# A nanobody against a DUF2726 protein from Thiomicrorhabdus

The target was a DUF2726 domain-containing protein from Thiomicrorhabdus, and the sequence used may represent just one domain of it. The site combined helices, loops and a little strand surface, with hydrophobic side chains lying among acidic and other polar ones. All structures and binding effects described here were computed, not measured.

Target sequence: MRLSTSYKAKKQLLSGSESQLYQQLKEIGGTDMHVMPKQSLDHLIEPNINQWERNSGWESLQAQIREHVIDFVICDKEWNIICAIAYIDSNKNERVDPVVINSLDSASVPLITLYSHKDYTSDELADFIAHEVQRVL

Starting nanobody: QVQLQESGGGLVQPGGSLRLSCAASGSVFFLYTMGWYRQAPGKQRELVAAIGPGSSTNYADSVKGRFTISRDNAKNTVYLQMNSLKPEDTAVYYCTASKVNKPPEYWGQGTQVTVSS

This is the structural model for those sequences.
């Protein structure tokens, strides 16, 4: 069998609705924050155990979260993680994976769920994000 | 940490106008309710105006219709436009920042507004 693999570029990184949400987040935060789309969950959190202990399971636990993608991550100017945003496509009847919910909760990282069928004004979005972040922290 | 610096105070005649500005730095500005308090000599500090992350506003009865609070998140700045100023508006004006539905946590150093003939 001949291995004959090529790849093609995806059309766009963000959908139209995701791009619109990105622009709203940028408007809200101004110069004080970074909006990072499509980040692996393992960029945000790690197992709270000693990686170097024998049979710790650290690598196995980290591998469990590596495949989960967070739609947007908000950081401050110093790159401290402020919150994670899940953007749910309302047409797919999807929910946030319990692995994402439970791991972020255990790490005290606020998780905000937004829906593609809702029209958020920038003011409404700012208020919602601020309330949810302040509720967790 | 949030750091706040007021500007725009001064001496103005009754009926005049001033625009106060407050530059915020340090923390993510959009998470905070921003406000203005004032303190006249011999009196307690009192709320003048506040504006939430979603731009909802709240005003003291004594300034409604004359003062307007606004915020510009791109510039990390909050403003107080003061029109139809009266001698009783004379005070040191303080910019504040607080978490939503909490009393002010951070205070600027204040700027003097004097309304006199």
């Amino acid at each position: 069998m001949r291995l004959s693999t090529s790849y093609k570029a995806k059309k766009q990184l963000l959908s139209g609705s995701e791009s619109q949400l990105y622009q709203q987040l940028k408007e809200i935060g101004g110069t004080d924050m970074h909006v990072m789309p499509k980040q692996s969950l393992d960029h945000l959190i790690e197992p709270n155990i000693n990686q170097w202990e024998r049979n710790s399971g650290w690598e196995s636990l980290q591998a469990q979260i590596r495949e989960h993608v967070i739609d947007f991550v908000i950081c401050d100017k110093e790159w401290n993680i402020i919150c994670a945003i899940a953007y749910i496509d309302s047409n797919k009847n999807e929910r946030v994976d319990p692995v994402v919910i439970n791991s972020l909760d255990s790490a005290s990282v606020p998780l905000i769920t937004l829906y593609s069928h809702k029209d958020y004004t920038s003011d409404e979005l700012a208020d919602f994000i601020a309330h949810e972040v302040q509720r967790v922290l | 940490q949030v750091q706040l610096q007021e500007s725009g105070g001064g001496l103005v005649q009754p009926g005049g106008s001033l625009r106060l500005s407050c530059a915020a730095s340090g923390s993510v500005f959009f998470l905070y309710t921003m406000g203005w308090y004032r303190q006249a000599p011999g009196k307690q500090r009192e709320l003048v105006a506040a504006i939430g992350p979603g731009s909802s506003t709240n005003y003291a009865d004594s300034v409604k219709g004359r003062f307007t609070i606004s915020r510009d998140n791109a510039k990390n700045t909050v403003y107080l436009q003061m029109n139809s100023l009266k001698p009783e508006d004379t005070a040191v004006y303080y910019c504040t920042a607080s978490k939503v539905n909490k009393p002010p946590e951070y205070w600027g150093q204040g700027t003097q507004v004097t309304v006199s003939s």

Residues were numbered sequentially along each chain, without an antibody scheme.

In the starting model, the binder's CDR1 supplied most of the hydrophobic contact. Its Val28 lay against target Asp76 and Ile82, Phe30 against target Ile28, Met33 and Ile129, and Leu31 against target Ala130 and Val133. Pro53 in CDR2 also touched Ala130. Target Gln134 packed against CDR3 residues Lys99 and Val100 and formed hydrogen bonds with the binder backbone at Leu31 and Val100. Framework Asn76 was hydrogen-bonded to target Asp32.

This nanobody was the first working design. Each mutant was made from the working design of the time and compared with it. All replacements were in the binder.

## Pro53Arg/Ser55Thr

The CDR2 pair Pro53Arg/Ser55Thr was predicted to leave binding about the same. Pro53 had rested on target Ala130, whereas Arg53 lay against target Ala126 and formed a salt bridge with Asp123. Ser55 had grazed that aspartate, and Thr55 made no lasting contact. The nanobody also adopted a different pose, so the salt bridge was not simply an addition to the old interface. Neither replacement was kept.

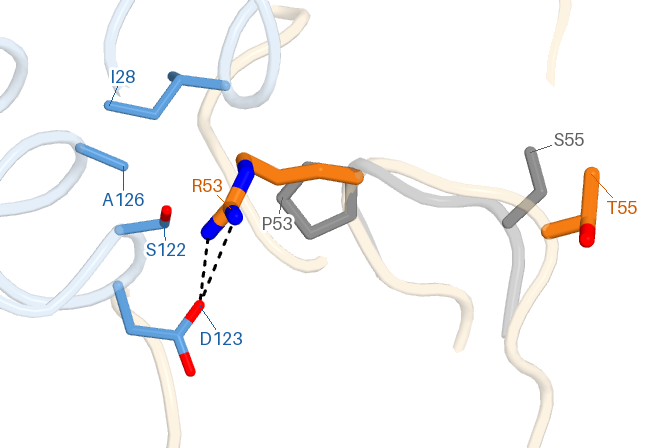
Pro53Arg/Ser55Thr near target Ile28, Asp123 and Ala126, with the old binder laid onto the new pose, old side chains gray, new ones orange and target residues blue. Only one of the repeated predictions is pictured each time, with dashes for its possible hydrogen bonds; a bond that most other predictions lack is treated as absent in the text.

## Leu31Phe

Leu31Phe, in CDR1, was predicted to impair binding. Leucine had fitted against target Ala130 and Val133 while its backbone bonded to Gln134. With phenylalanine, the nanobody could not be placed reliably. Both side chains are hydrophobic, so the size or flat shape of the ring was the likelier problem on this helical surface. Leu31 stayed.

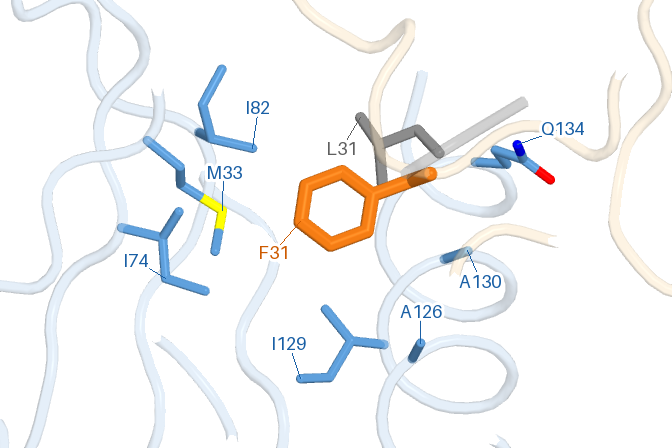
Leu31Phe with target Met33, Ile129, Ala130 and Gln134.

## Phe30Pro/Gly54Leu

Together, Phe30Pro/Gly54Leu were predicted to impair binding severely, and no dependable complex emerged. Phe30 had covered target Ile28, Met33 and Ile129, while Gly54 in CDR2 had only brushed target Asp123 and Asp127. Proline removed the aromatic ring and constrained the backbone, and leucine added hydrophobic bulk near acidic groups. Either could have caused the loss, and both were discarded.

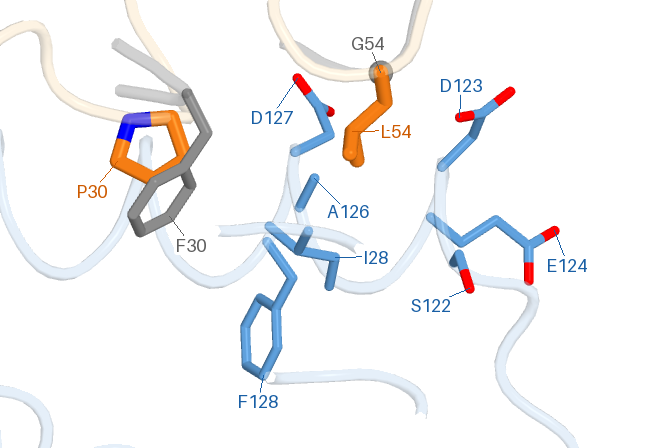
Phe30Pro/Gly54Leu laid onto the earlier pose, near target Ile28, Asp123 and Asp127.

## Leu31Trp/Asn101Ser

The mutant Leu31Trp/Asn101Ser was predicted to impair binding greatly. Its position on the target was uncertain, and it was dropped. Asn101 in CDR3 had made no stable contact, whereas Leu31 had engaged target Ala130, Val133 and Gln134. Given the phenylalanine result, the still larger tryptophan was the main suspect, although the serine was not tested separately.

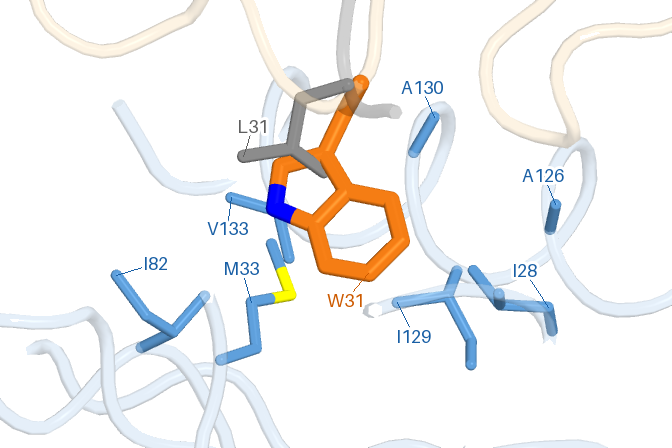
Leu31Trp with target Met33, Ile129, Ala130 and Val133.

## Ser55Arg

On its own, Ser55Arg was predicted to improve binding. The short serine in CDR2 had scarcely reached target Asp123. Arginine packed against that residue and formed a salt bridge with it, its length and positive charge apparently suiting the carboxylate. The backbone of binder Gly54 also gained a hydrogen bond to target Asp127, and framework Asn76 settled against target Asp32. This mutant became the working design.

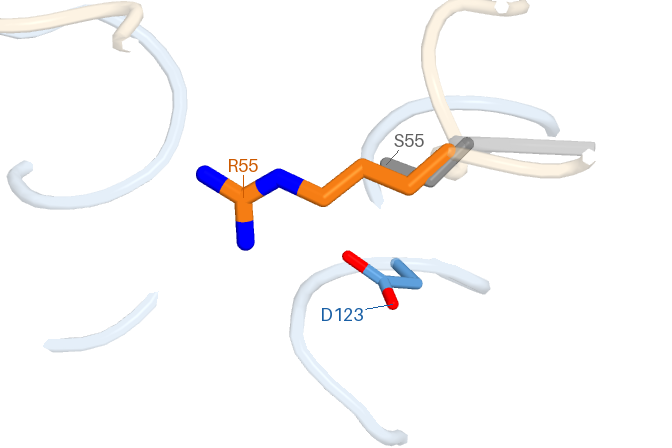
Ser55Arg beside target Asp123.

## Phe30Leu

Phe30Leu was predicted to impair binding sharply. In the working design, the ring had spanned target Ile28, Gly29, Met33 and Ile129, and with leucine no convincing arrangement was found. This single replacement showed that hydrophobicity alone was not enough in the model. The smaller leucine probably covered too little of the patch. Phenylalanine was retained.

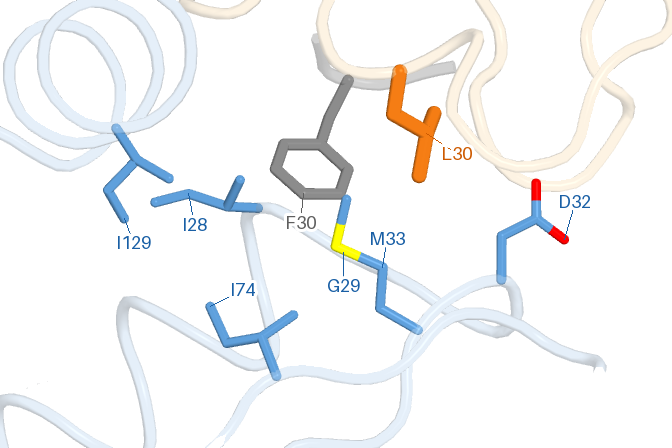
Phe30Leu among target Ile28, Gly29, Met33 and Ile129.

## Phe30Leu/Gly54Arg

The combination Phe30Leu/Gly54Arg was also predicted to impair binding heavily, and it was set aside without a trustworthy pose. It changed both the ring on the hydrophobic patch and the glycine whose backbone had bonded to target Asp127. Arginine might have complemented the nearby acids, but it did not rescue Leu30. Its own effect remained unknown.

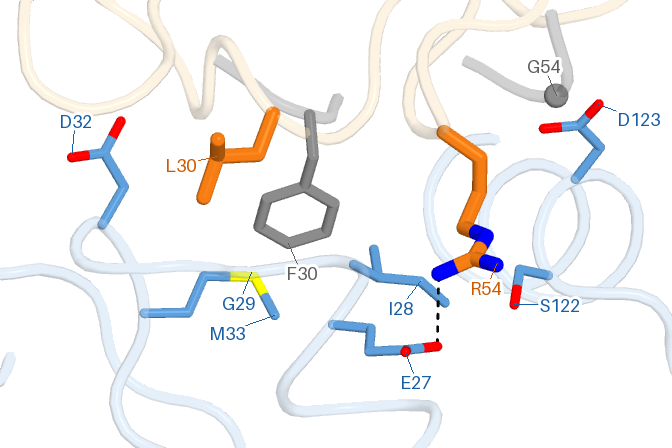
Phe30Leu/Gly54Arg with target Glu27, Ile28, Met33 and Asp123.

## Val28Asp/Phe30Leu/Gly54Ile

Val28Asp/Phe30Leu/Gly54Ile was predicted to impair binding by a wide margin, leaving the new contacts undefined. Binder Val28 had rested against target Asp76, so an aspartate there risked charge repulsion. Isoleucine also replaced the flexible glycine next to target Asp127. However, Phe30Leu alone had produced a large loss, so neither companion could be judged. None was carried forward.

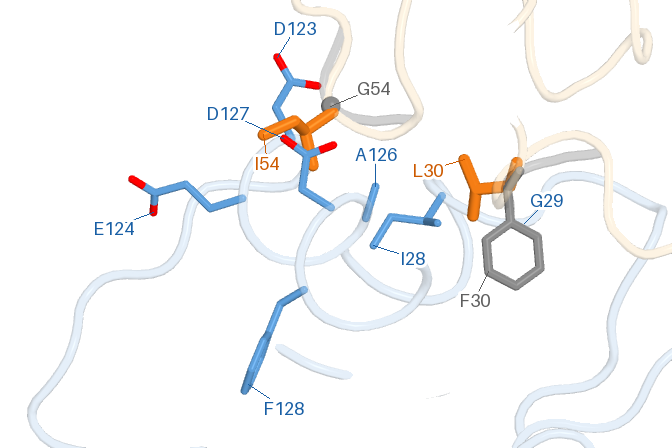
Phe30Leu/Gly54Ile laid onto the earlier pose, near target Ile28, Gly29, Asp123 and Asp127.

## Val100Ile/Asn101Asp

In CDR3, Val100Ile/Asn101Asp was predicted to improve binding. Ile100 preserved the backbone hydrogen bond that valine had made to target Gln134 and added packing against Ala130, His131 and Gln134. Position 101 had no persistent contact before or after. Elsewhere, target Ala126 gained contact with binder Phe30 and lost it with Pro53, and the bond from binder Gly54 to target Asp127 disappeared.

Isoleucine's extra carbon plausibly gave a closer fit to the helix, though a contribution from Asp101 could not be excluded. Both replacements entered the working design.

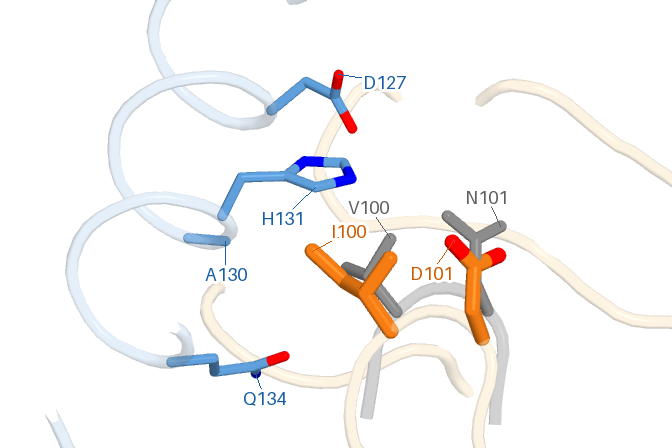
Val100Ile/Asn101Asp with target Asp127, Ala130, His131 and Gln134.

## Pro53Tyr/Ile100Thr

Pro53Tyr/Ile100Thr was predicted to impair binding strongly, and the model did not settle on a reliable complex. Both original residues had touched target Ala130, with Ile100 also covering His131 and Gln134. Tyrosine may have been too bulky for the proline's place, or threonine too small and polar for the isoleucine's. The working design was unchanged.

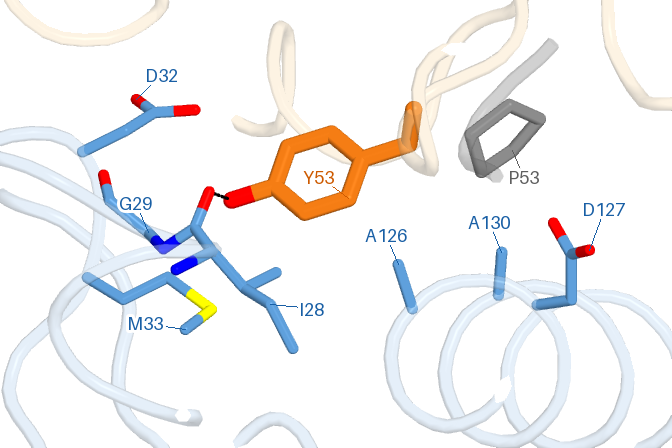
Pro53Tyr with target Ile28, Met33, Ala126 and Ala130.

## Lys99Tyr

Predicted binding was essentially unchanged by Lys99Tyr. The CDR3 lysine had lain against target Gln134, and tyrosine kept that contact while extending to Leu137. The contacts did not explain why this wider coverage brought no gain. Lys99 remained in the working design.

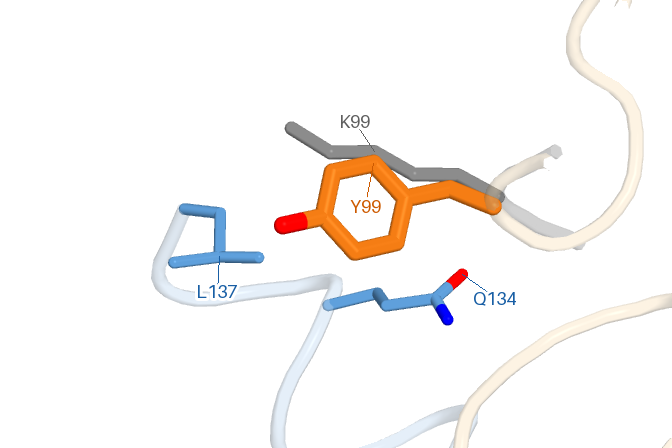
Lys99Tyr beside target Gln134 and Leu137.

## Phe30Trp/Lys99Tyr/Glu105Leu

The triple replacement Phe30Trp/Lys99Tyr/Glu105Leu was predicted to improve binding. Like phenylalanine, Trp30 covered target Ile28, Met33 and Ile129. It gave up Ala126 but reached Gly29, Asp32 and the strand residues Ile74 and Ile82. Nearby, binder Ser27 gained a hydrogen bond to target Glu78, and the backbone of binder Val28 gained one to target Asp32. Tyr99 again added target Leu137, while position 105 in CDR3 made no sustained contact as either residue.

Since Lys99Tyr alone had been neutral, fuller coverage of the hydrophobic patch by tryptophan was the most plausible explanation, although no mutant isolated it. All three replacements were carried forward.

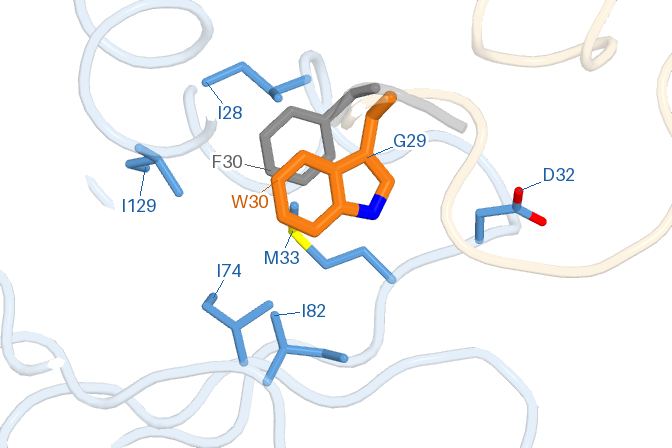
Phe30Trp among target Ile28, Met33, Ile74, Ile82 and Ile129.

## Phe29Met/Arg55Lys/Ile100Trp

Phe29Met/Arg55Lys/Ile100Trp was predicted to impair binding greatly. In CDR1, Met29 lacked the backbone hydrogen bond that Phe29 had made to target Asp32. Binder Val28 lost its bond to the same residue, and Trp30 lost contact with target Asp32 and Ile82. Lys55, though still positive, merely skimmed target Asp123 without a salt bridge. Trp100 retained the backbone bond to target Gln134 but packed only against His131.

Because all three CDRs lost contacts, no single replacement could take the blame. The mutant was rejected.

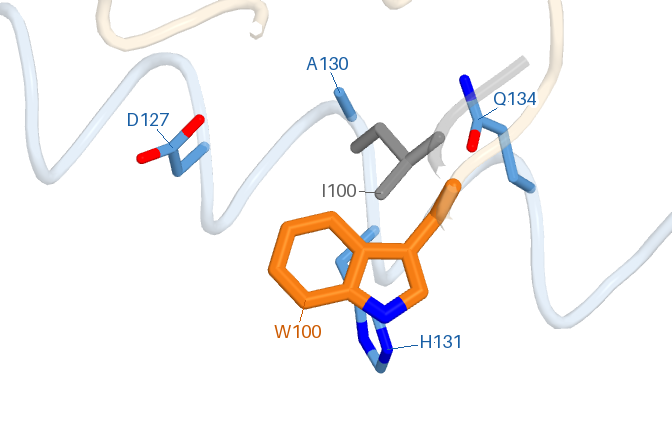
Ile100Trp with target Asp127, Ala130, His131 and Gln134.

## Gly54Ile/Tyr99Ser

Introducing Gly54Ile/Tyr99Ser was predicted to impair binding severely, with no well-defined placement on the target. Gly54 had sat just within reach of target Asp123, Ala126 and Asp127, where a branched side chain might have crowded the helix or strained CDR2. Serine removed the ring that had covered target Gln134 and Leu137. These effects could not be separated, and neither replacement was adopted.

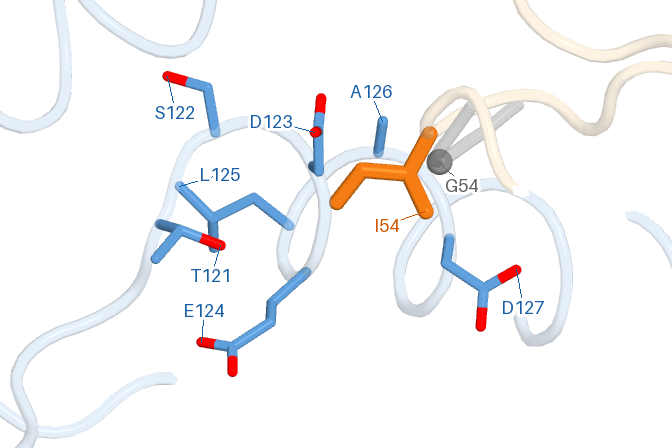
Gly54Ile laid onto the earlier pose, near target Asp123, Ala126 and Asp127.

## Trp30Met/Leu31Trp/Gly54Asn

Trp30Met/Leu31Trp/Gly54Asn was predicted to impair binding drastically, and its contacts could not be read with confidence. Methionine replaced the broad ring that had stretched from target Ile28 to Ile82. Tryptophan replaced the leucine on target Ala130, Val133 and Gln134, and asparagine added a side chain beside the target's aspartates. The loss agreed with earlier results at positions 30 and 31 without singling out either. The working design stood.

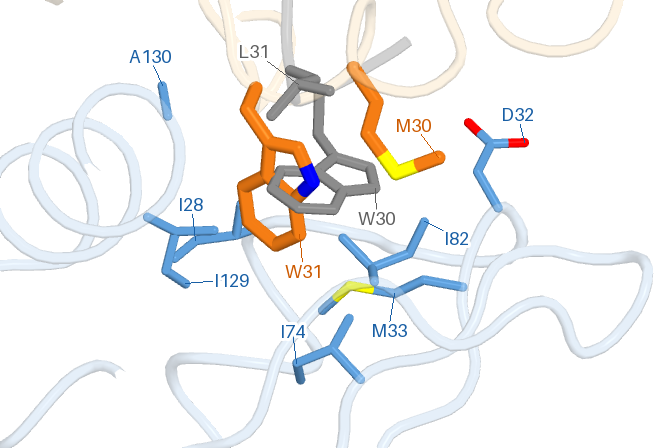
Trp30Met/Leu31Trp with target Ile28, Met33, Ile82, Ile129 and Ala130.

## Pro53Leu/Arg55His/Ile100Val

As a group, Pro53Leu/Arg55His/Ile100Val were predicted to impair binding heavily and gave no credible pose. Leucine replaced the rigid proline on target Ala130. Histidine, shorter than arginine and mostly uncharged at neutral pH, was unlikely to sustain the salt bridge to target Asp123. Valine trimmed the side chain that had reached target Ala130 and His131. Earlier working designs had tolerated Val100, which suggested that the CDR2 changes contributed. None was kept.

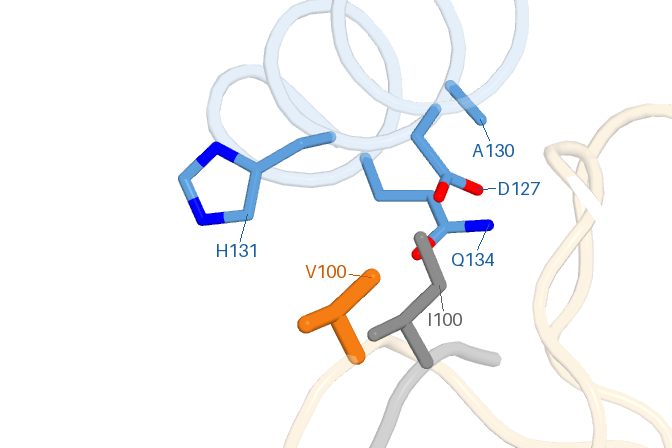
Ile100Val with target Asp127, Ala130, His131 and Gln134.

## The final design

The best design overall carried Phe30Trp/Ser55Arg/Lys99Tyr/Val100Ile/Asn101Asp/Glu105Leu. It was predicted to bind far better than the starting nanobody, and its interface was modelled with confidence.

Final nanobody: QVQLQESGGGLVQPGGSLRLSCAASGSVFWLYTMGWYRQAPGKQRELVAAIGPGRSTNYADSVKGRFTISRDNAKNTVYLQMNSLKPEDTAVYYCTASYIDKPPLYWGQGTQVTVSS

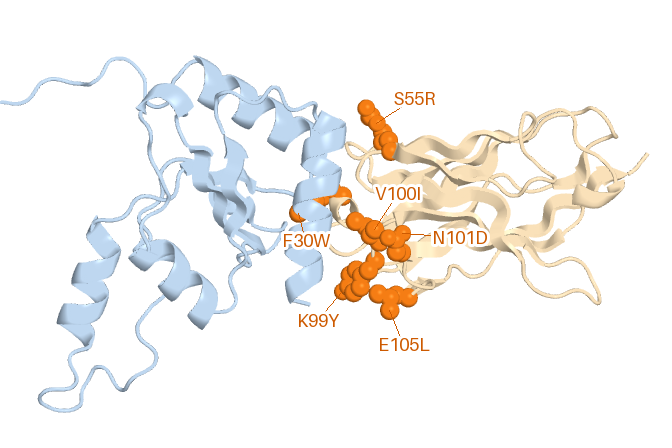
The whole final complex, with the target pale blue, the binder pale orange and the side chains that differ from the start as orange spheres.

## What this target wants from a binder

In CDR1, the predictions favored a large aromatic side chain at position 30, with tryptophan in the best design covering target Ile28, Met33, Ile74, Ile82 and Ile129. Next door they favored leucine at 31, against target Ala130 and Val133. Hydrogen bonds from the binder backbone to target Asp32 and Gln134 bordered this packing.

In CDR2, they favored arginine at 55 for a salt bridge with target Asp123. Pro53 and Gly54 were the safer choices beside it, although neither was replaced alone. In CDR3, the favored design placed a medium-sized aliphatic residue, Ile100, against target Ala130, His131 and Gln134. Position 99 accepted lysine or tyrosine, while Asp101 and Leu105 had no demonstrated role.

The predictions argued most directly against leucine at 30 and phenylalanine at 31. Evidence from combined replacements also cautioned against other nonaromatic residues at 30, tryptophan at 31, added bulk at 54, lysine or histidine at 55, and a polar or very large side chain at 100.